User: The target is a bacterial phosphate propanoyltransferase, possibly just one domain of it: MKKIKAEISARHVHLSQQDAEKLFGKNFKFKKIKDLSQPGEFAAQESVEIVNKDRRLNIRIVGPVRSATQVELAMTDCYFLRVFPEIRVSGDIANTPGITIKGPKGSIKIKQGVIVPQRHLHISEVDAKKWKIKNKQKLKVRIKGKRALTFDDVVARVSKNYSTAIHLDTDEANAAGLLKCGTVDLEI

The starting binder is an 86-residue miniprotein: MSLEEVARAVFREEYGNGASVTSDSVDIRLLNRFYDYLEANSSRYSLADKKAAYLLLARLFGARDPDSFMARHFRNSAEVVDDDRF

The two are predicted to dock like this:
Amino acid sequence: MKKIKAEISARHVHLSQQDAEKLFGKNFKFKKIKDLSQPGEFAAQESVEIVNKDRRLNIRIVGPVRSATQVELAMTDCYFLRVFPEIRVSGDIANTPGITIKGPKGSIKIKQGVIVPQRHLHISEVDAKKWKIKNKQKLKVRIKGKRALTFDDVVARVSKNYSTAIHLDTDEANAAGLLKCGTVDLEI
Amino acid sequence: MSLEEVARAVFREEYGNGASVTSDSVDIRLLNRFYDYLEANSSRYSLADKKAAYLLLARLFGARDPDSFMARHFRNSAEVVDDDRF
């Protein structure tokens, strides 16, 4: 068992530069509210709404901009919006559903990019070597407490650029009684 | 200067001089000025100070239409300002 950092990722969107400009205006740059555990990533002050018919949800923006817009939902959000995407690793958005996104300056309809994020472990190459974890290896993470459980199918993502942490969505965190970011047990 | 006073000052030309507030638009220039200020000065203000400023802005943008995009935006900002779930 190794104690590792856990972050809880509420629904959020990564925007392309082009889409950010349609939503907020030309030359817009997001203003940071806080840094995230992965170097260079931040939660923005600004947010947008995602919309399906009469149903809308506020969604936080994670910057910096990316090459493609991606919306990451918990399954509870999917049921509310009536949008039922597959579970995917971030970046794997081909043949996923789209959605309407509304900002203060305009609205866009993306053709694809809505996923439920696969729970995953970001792990540095140093820690991966030390703990003998291979990229894409499926791991177990134990969370103790009054709603204790073990998550299977935590997918390892190994990179030089990663700070070691598990990422859970709000449904997963709620099921485990993990009320805020903290420390959990990696089974190795 | 309190963050509420900053918010009023930044948006005064749009909302304090008799200018009409539209339900679905905002002057992006003014929003940028407020968020630039907040980014540069965040450590001067508590979470409670930020929440108060967001609630003020929600009331200002919601005066004609409490269900306008910007009113909802600032109400949500106030609701989640102290939430570390991201």

Where do they meet?

Advisor: The binder's second helix lies along the target's F24, F28, K31, Q45 and P104. Its fourth helix faces target strands bearing E49, N58 and K102, and its tail reaches the target's I8 and L179. All structures and binding effects here are computed, not measured.

User: Y to F at position 35, with F to E at position 69: good idea or bad idea for binding?

Advisor: Bad idea; predicted binding drops. Binder Y35 rests against the target's K31, Q45 and E46, and binder F69 against its E49 and K102 through P104. Removing one ring's hydroxyl and replacing the other ring with an acid leaves no reliable placement for the binder. Either change could be responsible.

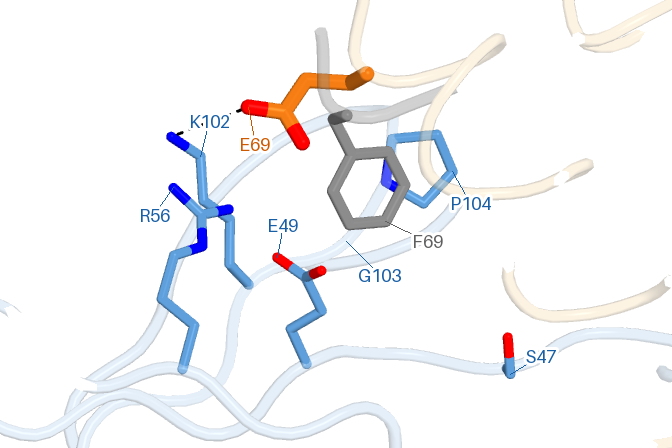
F to E at position 69 near target E49, K102 and P104, with the old side chain gray, the new one orange and target residues blue. Here and below, any dashes link polar atoms that lie close in one sampled model; some don't hold up in repeat predictions, and the text doesn't count them.

User: How would I to V at position 28 alter engagement with the target?

Advisor: It strengthens predicted engagement, and this becomes the baseline. In the second helix, I28 touches the target's F24, F28, P104 and K105. Valine keeps only F28 and P104, but binder L31 now reaches P104 too. The smaller side chain may let the helix settle more comfortably on this hydrophobic patch.

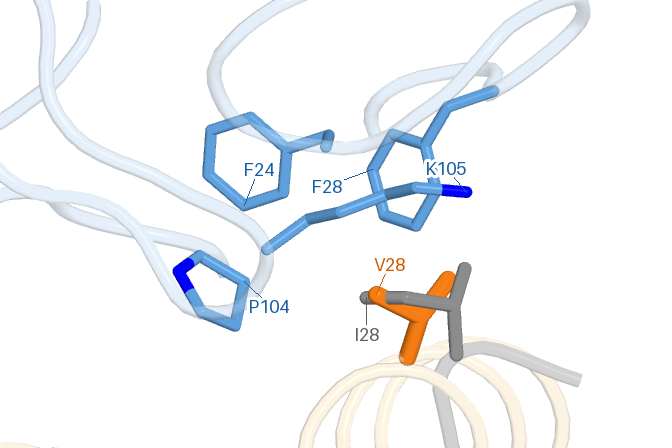
I to V at position 28, with target F24, F28, P104 and K105.

User: Briefly: Y to H at position 54 and binding?

Advisor: Impairs it badly, by prediction. Y54, in the third helix, hydrogen-bonds to the target's Q45. With histidine, the complex has no dependable arrangement. The shorter side chain may be unable to span that gap.

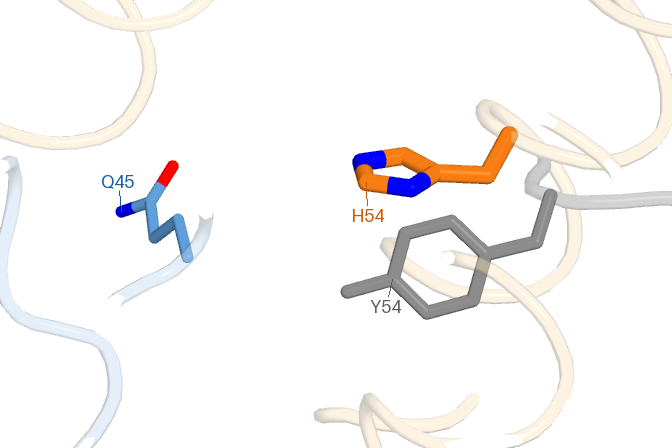
Y to H at position 54, with target Q45.

User: After Y to F at position 15 and T to S at position 22, how well does it bind?

Advisor: Probably better than before, the predictions say, so both join the baseline. Position 15 is in the first helix and 22 in a loop. Neither touches the target consistently, before or after, so contacts don't explain the gain, and neither change can be credited alone.

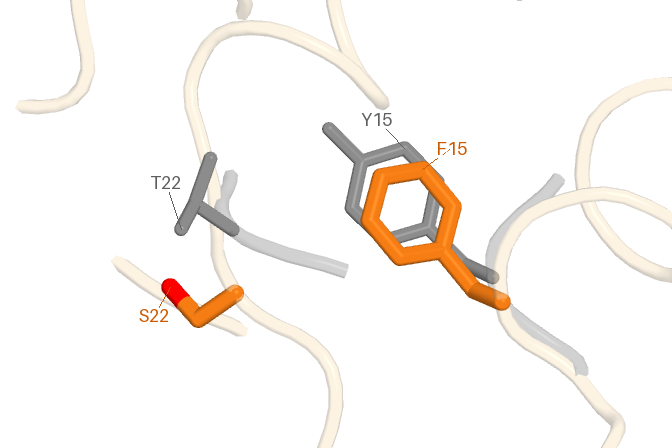
Y to F at position 15 and T to S at position 22, with no target residue close enough to draw.

User: Is L to F at position 38 a good idea?

Advisor: It makes little difference. Predicted binding holds steady, and the baseline keeps leucine. L38, in the second helix, only grazes the target's Q45, while phenylalanine leans on it more fully. Extra hydrophobic contact with a polar side chain apparently buys little.

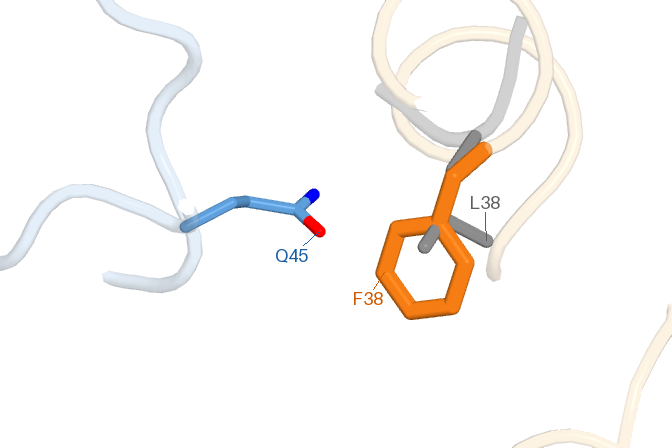
L to F at position 38, with target Q45.

User: What would D to R at position 36 plus F to L at position 69 do to engagement?

Advisor: They weaken it greatly in the prediction. Binder D36 forms a salt bridge with the target's K31, where arginine puts positive beside positive. Binder F69 spans the target's V48, E49, K102, G103 and P104, while leucine reaches only P104. Binder D24 and D27 gain salt bridges to target K105, but binder V28 leaves P104 and Y54 loses its hydrogen bond. Repulsion and lost packing are both plausible causes.

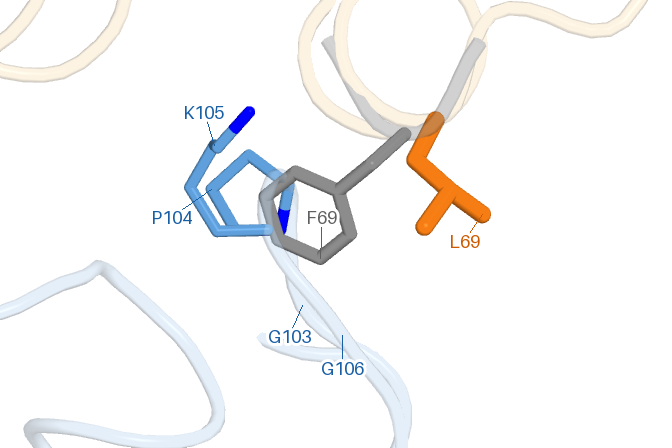
F to L at position 69, with the old binder laid onto the new pose beside target G103 through G106.

User: In short, F to E at position 69 by itself?

Advisor: It severely impairs predicted binding. The phenylalanine's broad contact in the fourth helix gives way to a binder with no settled position. Glutamate lacks the flat nonpolar face and would bring negative charge near the target's E49. This change can do harm without any change at binder position 35.

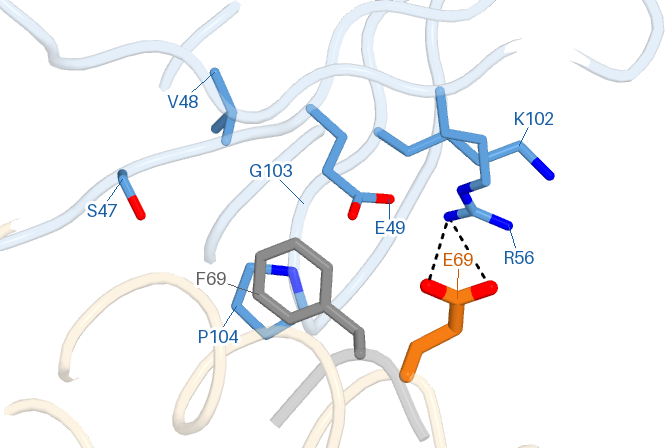
F to E at position 69, with target V48, E49, K102 and P104.

User: How well does it bind after R to Y at position 72?

Advisor: Probably far less well, going by the prediction. R72, in the fourth helix, forms a salt bridge with the target's E49 and lies against its R56, despite the positive charges of R56 and nearby K102. Tyrosine yields no trustworthy complex. The salt bridge may be worth more than that repulsion costs, or the ring may fit poorly.

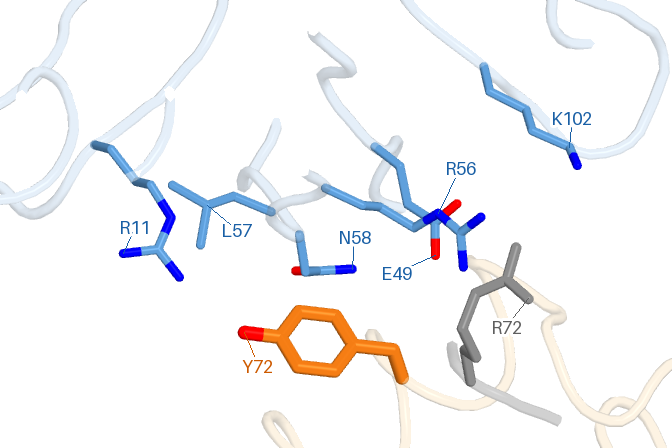
R to Y at position 72, with the variant laid onto the earlier design's pose near target E49, R56 and K102.

User: Y to T at position 54, with F to M at position 69: good or bad?

Advisor: Bad; predicted binding drops steeply. Threonine loses tyrosine's hydrogen bond to the target's Q45 and makes no lasting contact. Methionine keeps only target P104 from the ring's footprint. Binder D24 and D27 again pair with target K105, while binder V28 and L31 leave P104 and R72 comes off target R56. The interface appears to shift, though the blame can't be divided between the changes.

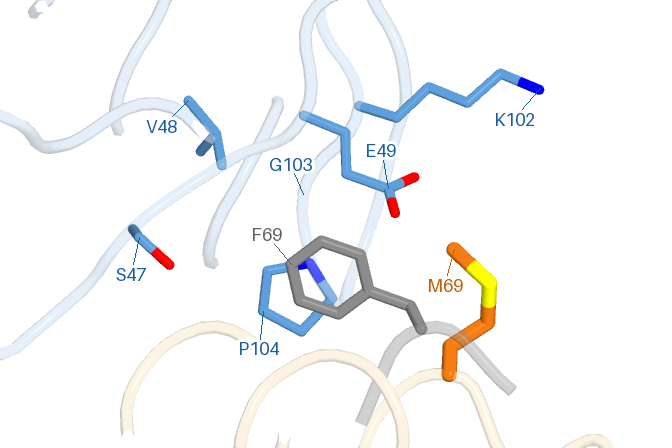
F to M at position 69, with target V48, E49, K102 and P104.

User: How would F to L at position 69 alone affect engagement?

Advisor: It weakens predicted engagement sharply. Leucine holds on to the target's P104 but gives up V48, E49, K102 and G103. Hydrophobicity alone seems insufficient, probably because a branched side chain can't cover what a flat ring does. This change could explain the loss seen when it is paired with D to R at position 36, leaving that arginine's own effect unknown.

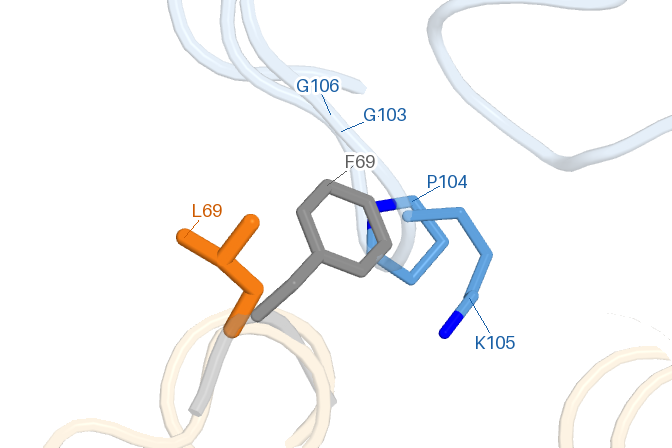
F to L at position 69, with the old binder laid onto the new pose beside target G103 through G106.

User: Briefly: N to L at position 76?

Advisor: Impairs predicted binding heavily. N76, in the fourth helix, sits against the target's N58 and hydrogen-bonds to it. Leucine is similar in size but can't make that bond, and no convincing docked arrangement emerges. This spot seems to need a polar partner.

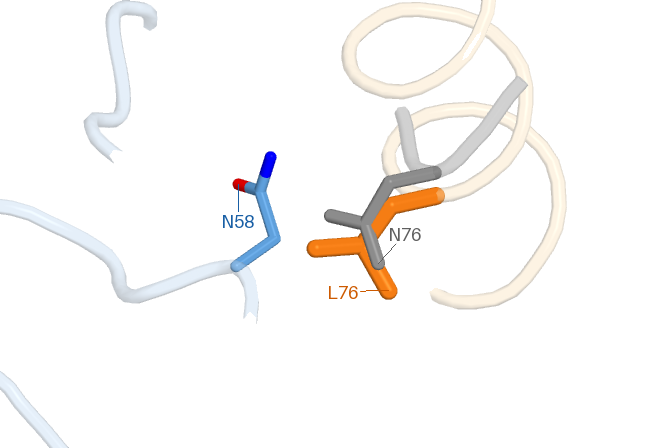
N to L at position 76, with target N58.

User: After D to N at position 36, how well does it bind?

Advisor: Probably better than before, as modelled, and the baseline takes this change. Asparagine still rests against the target's K31 from the second helix, but aspartate's salt bridge is gone. The contacts don't explain the gain. They do suggest the bridge is dispensable, as exposed ion pairs often are.

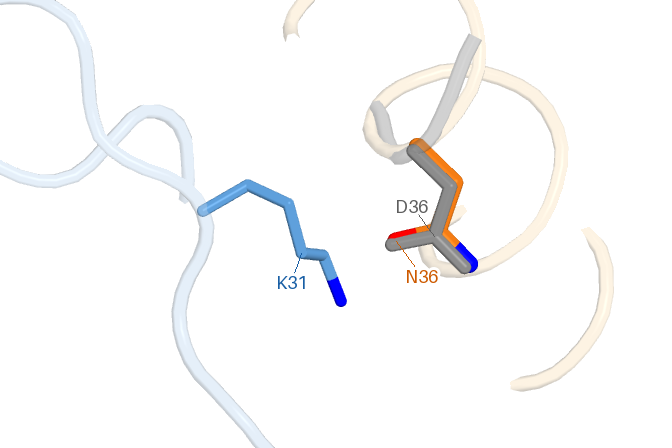
D to N at position 36, with target K31.

User: Good idea or bad: D to N at position 24?

Advisor: Neither, really. Computed binding stays about level, so the baseline keeps aspartate. In this baseline, D24 of the second helix touches the target's K105. Asparagine preserves that contact and adds a hydrogen bond to K105's backbone, with no clear benefit.

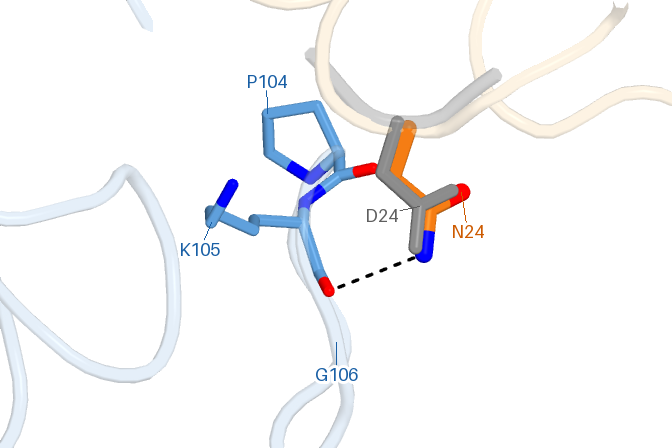
D to N at position 24, with target P104, K105 and G106.

User: With binder N36 in place, how would F to E at position 69 alter engagement?

Advisor: It weakens engagement drastically, as computed. Glutamate does find a salt bridge with the target's K102, and binder F86 gains contact with target L36 and V62. But the ring's packing is gone, binder V28 leaves target F28, binder L31 leaves P104, and binder E39 loses its hydrogen bond to target K32's backbone. An ion pair seems a poor substitute for the ring.

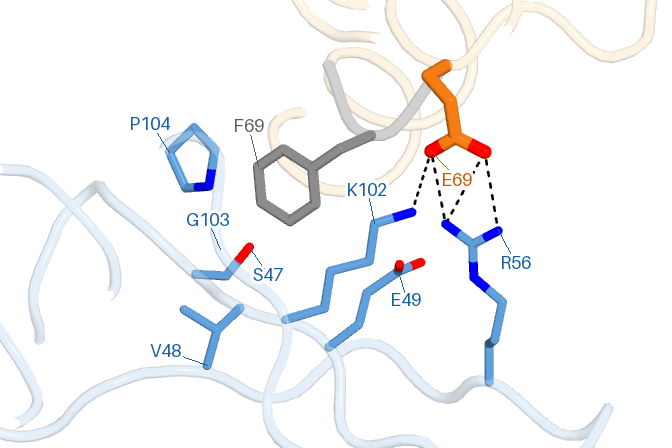
F to E at position 69, with target V48, E49, K102 and P104.

User: In brief, N to Y at position 32 and binding?

Advisor: A large predicted impairment. N32, in the second helix, nestles against the target's F28 and hydrogen-bonds to its K31. With tyrosine, the binder's placement becomes uncertain. The bulky ring may crowd a space that suits a small amide.

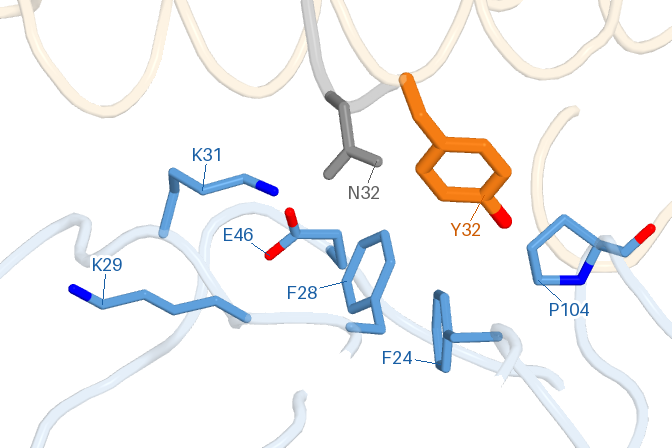
N to Y at position 32, with the variant laid onto the earlier design's pose near target F28 and K31.

User: How well does it bind with F to H at position 69?

Advisor: Much less well, the prediction suggests. Phenylalanine covers the target's V48, E49 and K102 through P104, whereas histidine produces no credible bound structure. A flat ring evidently isn't enough if it is smaller and more polar.

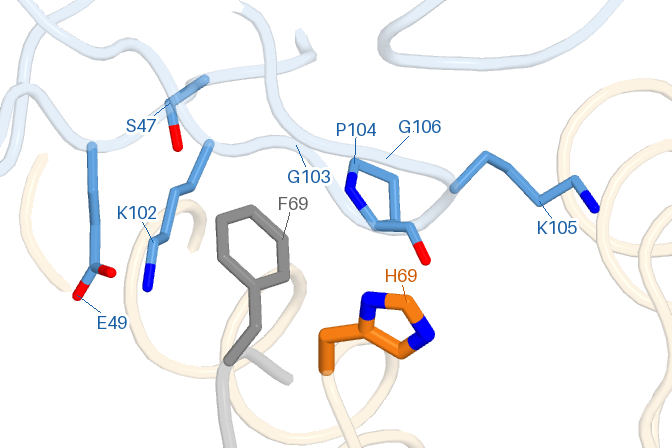
F to H at position 69, with target E49, K102, G103 and P104.

User: D to E at position 24, with E to L at position 39: good idea or bad?

Advisor: Bad idea; predicted binding falls a long way, with no reliable pose to inspect. In the baseline, binder D24 touches target K105, while binder E39 lies along target K31 and hydrogen-bonds to K32's backbone. Leucine's side chain can't accept that bond, but the longer acid at 24 could also contribute.

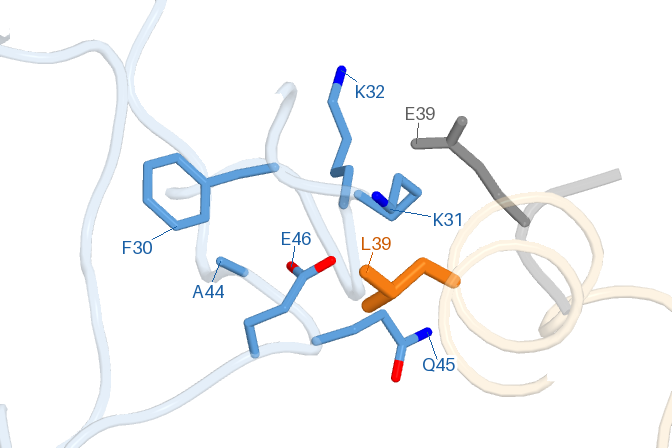
E to L at position 39, with the variant laid onto the earlier design's pose near target K31, K32 and Q45.

User: Which design comes out best, and what does this target want?

Advisor: The best carries Y to F at position 15, T to S at position 22, I to V at position 28 and D to N at position 36. It is predicted to bind far better than the start, with a confidently modelled interface.

Its sequence is: MSLEEVARAVFREEFGNGASVSSDSVDVRLLNRFYNYLEANSSRYSLADKKAAYLLLARLFGARDPDSFMARHFRNSAEVVDDDRF

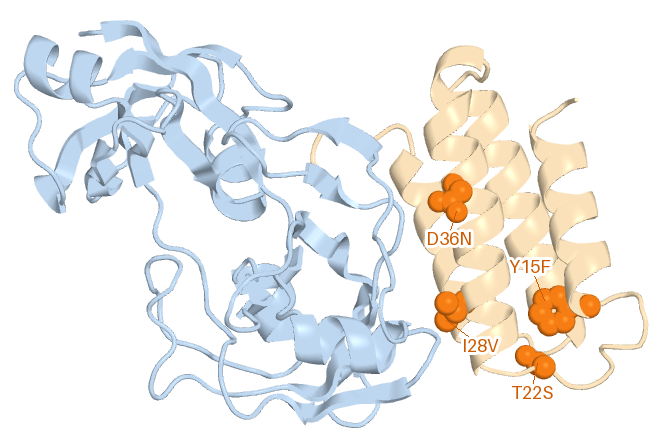
The whole final complex, with the target pale blue, the binder pale orange and side chains that differ from the start as orange spheres.

The predictions favor a large, flat, nonpolar ring at binder position 69, covering the target's V48, E49 and K102 through P104. Glutamate, leucine and histidine each fall well short of phenylalanine. They also favor a compact hydrophobic residue at binder position 28, against target F28 and P104, and a neutral amide over an acid at 36, beside target K31.

Around these, they favor keeping specific polar partners: binder N32 for target K31, Y54 for Q45, R72 for E49 and N76 for N58. Binder Y35 and E39 are sensible to keep, though neither is changed alone. Binder H73 and the tail from D84 to F86 also make contacts, but their importance is untested. Binder positions 24 and 38 tolerate asparagine and phenylalanine, respectively, without predicted gain.

The predictions argue against bulky rings at binder positions 32 and 72, a shorter side chain at 54, a nonpolar one at 76, and trading the packing at 69 for a salt bridge.